Mutational analysis of a nanobody designed against an ASCH domain-containing protein

A lone phenylalanine, set in a loop among aliphatic and acidic residues, marked the site on the target, an ASCH domain-containing protein. All structures and binding outcomes described here came from computational prediction, and none was measured.

Target sequence: MAKKTKEAKNELYLVLTKEWFDKILSGEKKEEYRDFTDFYITRLGVIDKEGDLVDTKKYDTIRFQLGYAPEAPKMIVKCEDVIIEHDEDAGDVLTSENCNFVIVLGEILEKINC

Starting nanobody sequence: EVQLVESGGGLVQPGGSLRLSCAASGFTGIILLMAWYRQAPGKGRELVAGIIGRIGISYADSVKGRFTISRDNAKNTLYLQMNSLRPEDTAVYYCAAATLREFLNGGPYHWGQGTLVTVSS

Modelled complex:
Amino acid sequence: MAKKTKEAKNELYLVLTKEWFDKILSGEKKEEYRDFTDFYITRLGVIDKEGDLVDTKKYDTIRFQLGYAPEAPKMIVKCEDVIIEHDEDAGDVLTSENCNFVIVLGEILEKINC
Amino acid sequence: EVQLVESGGGLVQPGGSLRLSCAASGFTGIILLMAWYRQAPGKGRELVAGIIGRIGISYADSVKGRFTISRDNAKNTLYLQMNSLRPEDTAVYYCAAATLREFLNGGPYHWGQGTLVTVSS
């Protein structure tokens, strides 16, 4: 049993392509997006026992990895929030296809093999 | 039977305020999406503001800073506080709602009959 940890840390793990990894690393990109799907509702949402989406999960950090190669570059980024947005320009009816989760990024806390 | 009933529309001077209400009843599941849409004469229906769950709020650019959407989950009632009204806000305002399953499946969505807002001198 882990005897001593400062505090249990909720960490989200995501693998990115080079373009997006580099944009986050440079500070150009401050938000990361995921589709509003059953899969991401499970990973990013809080569902109560009645099946209602009542909140988003509170991650402390995100571990971004560049690809799957051995020794792949990684960075640990503070997670400021997870929110739901929709595209106000999409169609004449709001649908799940024009909604997404937005992961709001904070400072880079660690860089590994960068 | 699912019903959405809007109220609060009317005639108001430019710069004035109105508060719209939408009472939802008859849903057998939890309502995930509630939203206000509007349709001006000769134009398509457009999203004004929406609430997804208890956590996702969005506004059309044209109403940001002037309109406030809110929801009383205990009463299943959606509100739209409209301030600093302009003639271009003139439209029939519709309340829309969907459960999570309906939203993910692309329908069927539920709509009210609409309430007319006229902003004119």

In the starting model, that phenylalanine, target F36, lay against the binder's third complementarity-determining region (CDR3). Residues are numbered sequentially along each chain, without an antibody numbering scheme. Each trial mutated the running best, initially the starting nanobody, and was compared with it.

Trial 1. The binder mutations I30S and L104E replaced a CDR1 isoleucine that touched target D52 and a CDR3 leucine that rested against target F36 and I41. The pair was predicted to diminish binding. The variant could not be placed reliably on the target, so its contacts were unknown, but a charged glutamate probably suited those nonpolar neighbours poorly.

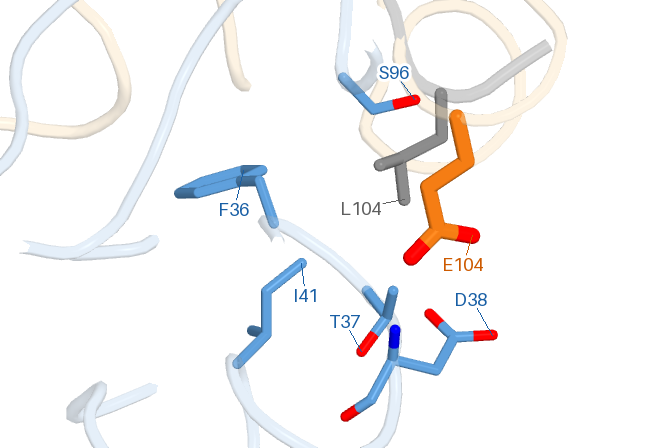
Binder L104E near target F36, D38 and I41, with the old side chain gray, the new one orange and target residues blue. Only one of the repeated predictions is pictured each time, with dashes for its possible hydrogen bonds; only those that persist from model to model count as bonds in the text.

Trial 2. I55K changed a CDR2 residue lying against target D55 and I84, while F103A removed a CDR3 ring that contacted target F36, L94, T95, S96 and C99. This variant was predicted to bind worse, and its position was uncertain. Alanine may have left the ring's space unfilled, although the lysine could also have contributed.

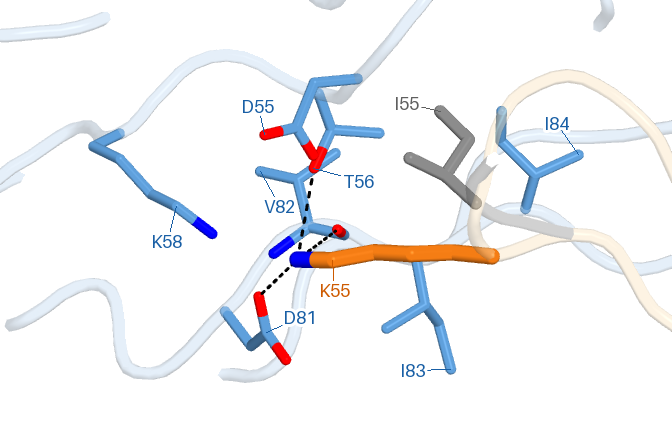
Binder I55K with target D55, T56 and I84.

Trial 3. S58N altered the CDR2 serine hydrogen-bonded to target H86, and F103L replaced the ring beside target F36. Together they were predicted to be damaging. No dependable geometry emerged; leucine kept the hydrophobic character of the position but perhaps lacked the flat surface of phenylalanine.

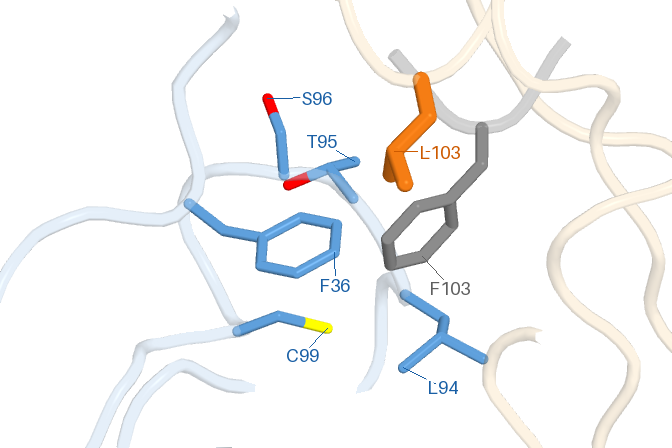
Binder F103L among target F36, L94, T95, S96 and C99.

Trial 4. I30Y, next to target D52, was combined with Y109D in CDR3, where the tyrosine had touched target V93 and hydrogen-bonded to the backbone of target L94. The mutations were predicted to be tolerated, with binding about unchanged, and were not carried forward. The complex was too uncertain to show whether both were neutral or one offset the other.

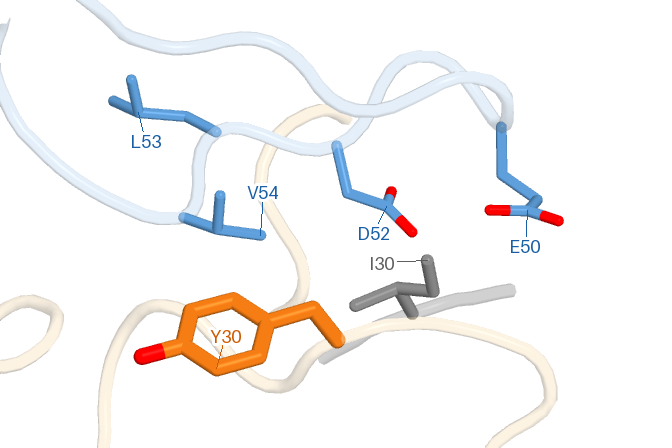
Binder I30Y beside target E50, D52, L53 and V54.

Trial 5. L100I reshaped a CDR3 residue that only grazed target I41 and G51, and Y109F removed the hydroxyl from the tyrosine at target V93 and L94. These changes were predicted to weaken binding. No new contacts could be assigned. Loss of the hydroxyl was a doubtful explanation by itself, since the previous variant had lost the whole tyrosine without a net penalty.

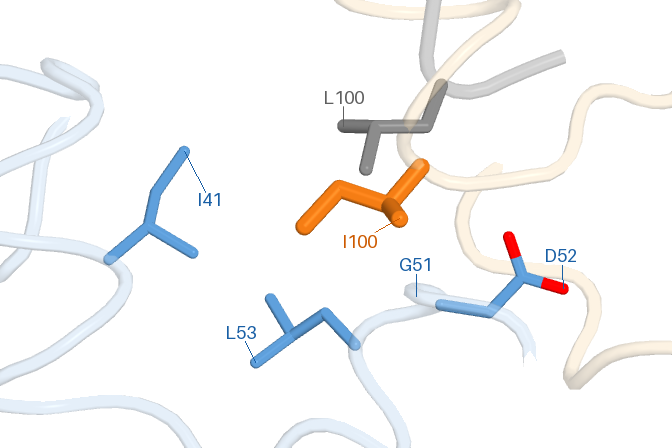
Binder L100I with target I41, G51, D52 and L53.

Trial 6. I30W enlarged the side chain touching target D52, and I52E put a charge at a CDR2 position in marginal contact with target I84, H86, L94 and C99. Predicted binding was diminished, and the binder found no well-defined placement. Glutamate may have been costly to shield from water in these largely nonpolar surroundings.

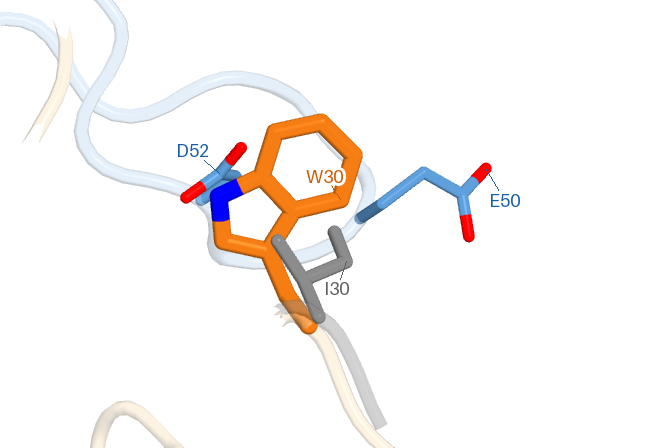
Binder I30W near target E50 and D52, with the variant laid onto the earlier design's pose.

Trial 7. R101T changed a CDR3 arginine with no consistent target partner, and F103L again replaced the ring between target F36 and the loop bearing target L94. The combination was predicted to bind worse. Its contacts were unresolved, but two declines with different companion mutations cast suspicion on F103L.

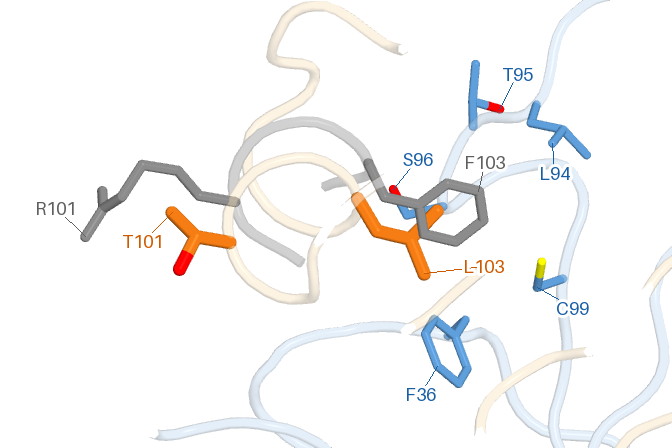
Binder F103L and R101T, shown with target F36, L94, S96 and C99.

Trial 8. S58N, at the contact with target H86, was paired with F103S, at the contact with target F36 and its neighbours. The result was predicted to be damaging, with no trustworthy arrangement of the two chains. A small polar serine presumably could not cover the surface that the ring had buried.

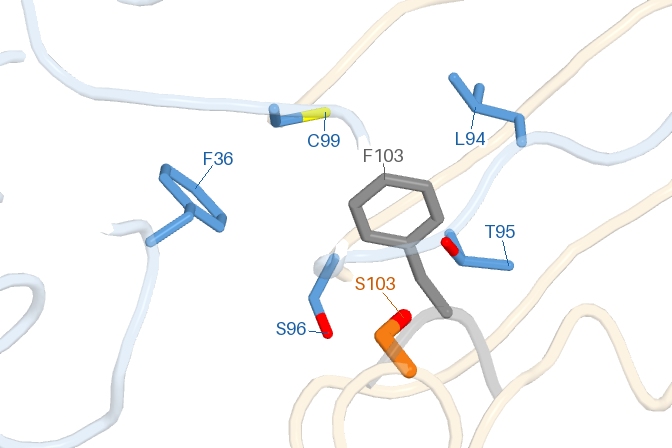
Binder F103S with target F36, L94, T95, S96 and C99.

Trial 9. L32Y enlarged a CDR1 leucine that leaned on target L53, while F103H exchanged the ring beside target F36 for a smaller, more polar one. Binding was predicted to weaken. The model left the interface undefined, so crowding by tyrosine and the polarity of histidine both remained possible causes.

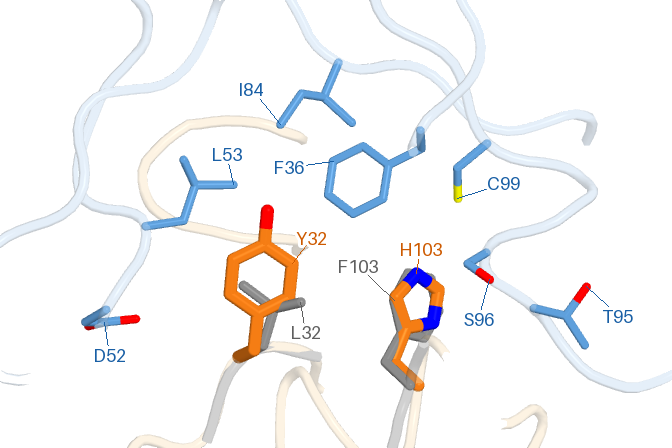
Binder F103H and L32Y near target F36, L53 and C99, with the variant superimposed on the earlier design's pose.

Trial 10. I52W added bulk where isoleucine had brushed target I84, H86, L94 and C99, and F103M put a flexible chain in place of the ring at target F36. This design was predicted to bind worse and could not be positioned with confidence. Tryptophan may have been too large, or methionine a poor match for the ring's shape.

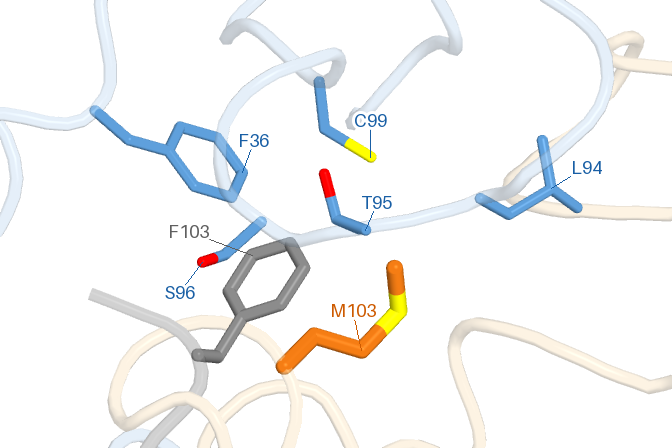
Binder F103M among target F36, L94, S96 and C99.

Trial 11. I52Y and F103R changed the same positions, one loosely adjoining target I84 and the other resting on target F36. They were predicted to diminish binding. New contacts again could not be established, although arginine plausibly paid a price for bringing charge into a hydrophobic contact.

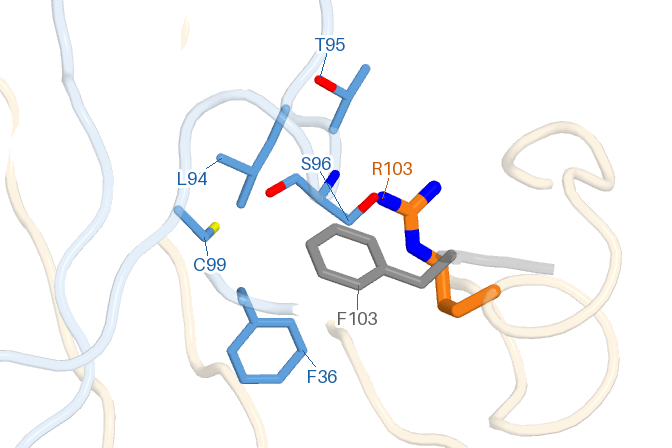
Binder F103R near target F36, L94 and C99, with the variant overlaid on the earlier design's pose.

Trial 12. I52L moved the branch point of the side chain that skimmed target I84, H86, L94 and C99. Y109L replaced the tyrosine that touched target V93 and bonded to the target L94 backbone. The pair was predicted to boost binding greatly, and the variant became the running best. Binder L52 now reached target F36, while binder L109 kept the V93 contact without the hydrogen bond. Binder I30, I55 and I57 also gained contacts with target G51, L53 and I84, respectively. Leucine's shape may have let CDR2 settle more closely, but neither mutation was tested alone.

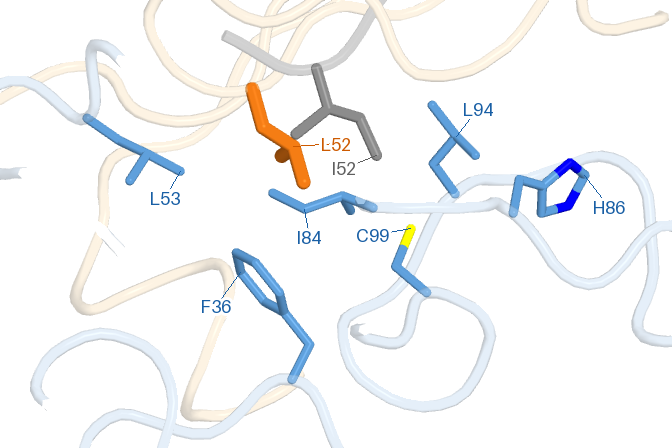
Binder I52L with target F36, L53, I84 and L94.

Trial 13. G56P in CDR2 and N105S in CDR3 replaced residues that had no persistent contact with the target. The mutations were predicted to be advantageous and joined I52L and Y109L in the running best. Neither new residue engaged the target steadily. In the binder framework, L47 gained contact with target D92, while Y37 lost its contact with target V93 and its bond to the target L94 backbone; binder I57 also parted from L94. These shifts did not explain the gain, though proline might have stiffened CDR2 in a useful conformation.

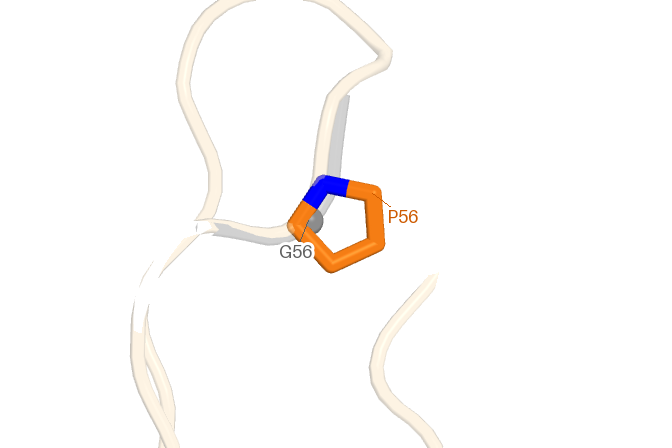
Binder G56P, with no target residue close enough to be drawn.

Trial 14. A35Y placed a large ring at a CDR1 position that scarcely reached target L94, and S58H replaced the serine lying against target H86. The variant was predicted to bind far worse and was not kept. It had no reliable bound arrangement, but either larger side chain could have crowded the interface.

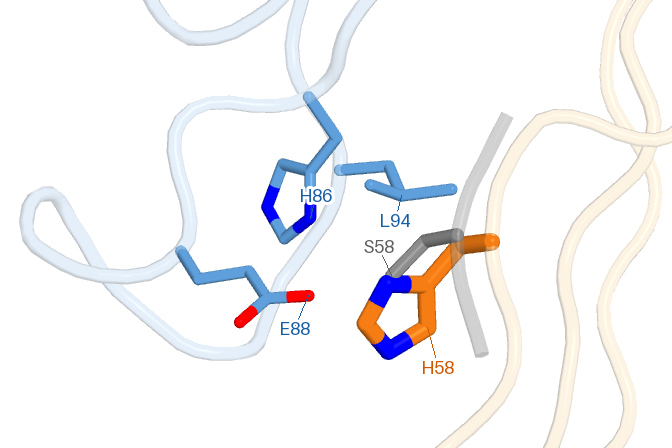
Binder S58H near target H86, E88 and L94.

Trial 15. L52F and I55W introduced aromatic rings where leucine had met target F36 and isoleucine had met target L53, V54, D55 and I84. They were predicted to be severely damaging. Binder F52 touched target F36, I84 and C99, and binder W55 touched target D55, T56 and I84. Among other shifts, binder R54 gained a salt bridge to target D55 but lost its contact with target V54 and its backbone hydrogen bond to target L53. The added bulk probably displaced CDR2 from that stretch of the target, at a cost the new contacts did not repay.

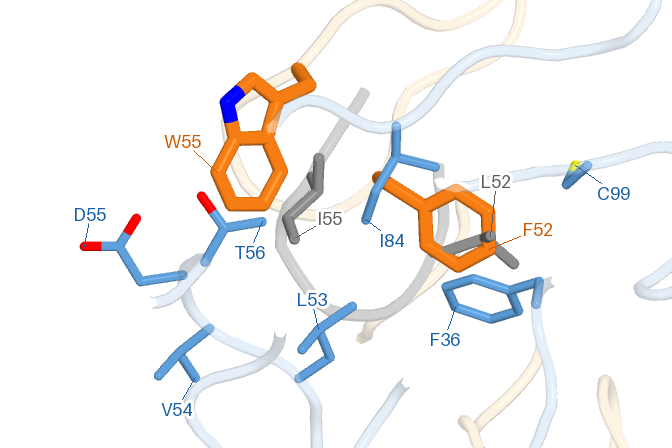
Binder I55W and L52F with target F36, L53, V54, D55 and I84.

Trial 16. I30Y replaced the isoleucine against target G51 and D52, and L104E replaced the leucine against target F36, D38 and I41. The pair was predicted to weaken binding, leaving the running best unchanged. Binder Y30 hydrogen-bonded to target D52 and the target L53 backbone, although binder L32 lost contact with L53. Binder E104 touched target T37 and bonded to the target D38 backbone, but no longer covered F36 or I41. Both trials containing L104E had declined, suggesting that hydrophobic cover here outweighed added hydrogen bonds.

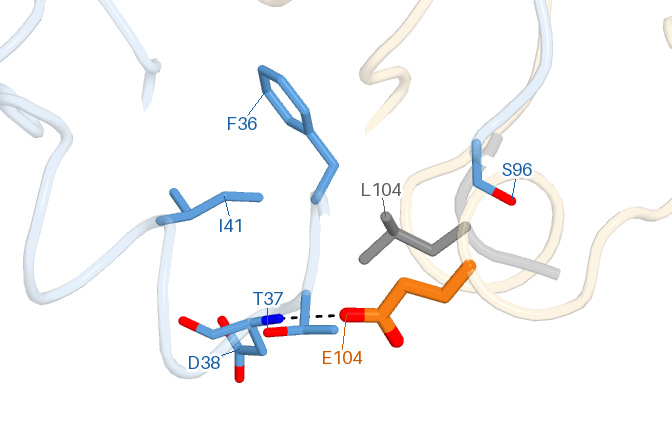
Binder L104E beside target F36, T37, D38 and I41.

The best design overall came from trial 13 and carried I52L, G56P, N105S and Y109L. It was predicted to bind far better than the starting nanobody, with moderate confidence in the modelled interface.

Final nanobody sequence: EVQLVESGGGLVQPGGSLRLSCAASGFTGIILLMAWYRQAPGKGRELVAGILGRIPISYADSVKGRFTISRDNAKNTLYLQMNSLRPEDTAVYYCAAATLREFLSGGPLHWGQGTLVTVSS

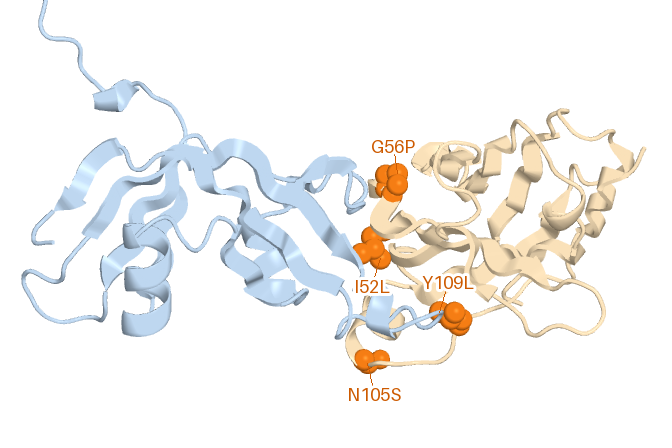
The whole final complex, with the target pale blue, the binder pale orange and side chains that differ from the start as orange spheres.

The predictions favored a binder that surrounded target F36 with hydrophobic side chains: phenylalanine at 103 and leucines at 32, 52 and 104. Every variant lacking F103 was predicted to bind worse, although each carried a second mutation. Alongside this cluster, binder I55 and I57 covered target I84, binder I30 lay on target G51 and D52, and binder R54 paired its backbone with that of target L53. Binder L33, Y37 and L47 held the target loop containing D92 and L94, the small binder S58 met target H86, and binder K64 formed a salt bridge with target E88. Leucine at 109, proline at 56 and serine at 105 were favored only as members of pairs.

The predictions disfavored variants with small, polar or charged residues at binder position 103, glutamate at 52 or 104, or rings at 35, 52, 55 or 58. Despite its many acidic residues, this site appeared to want closely fitting nonpolar side chains that left the CDR2 backbone pairing intact.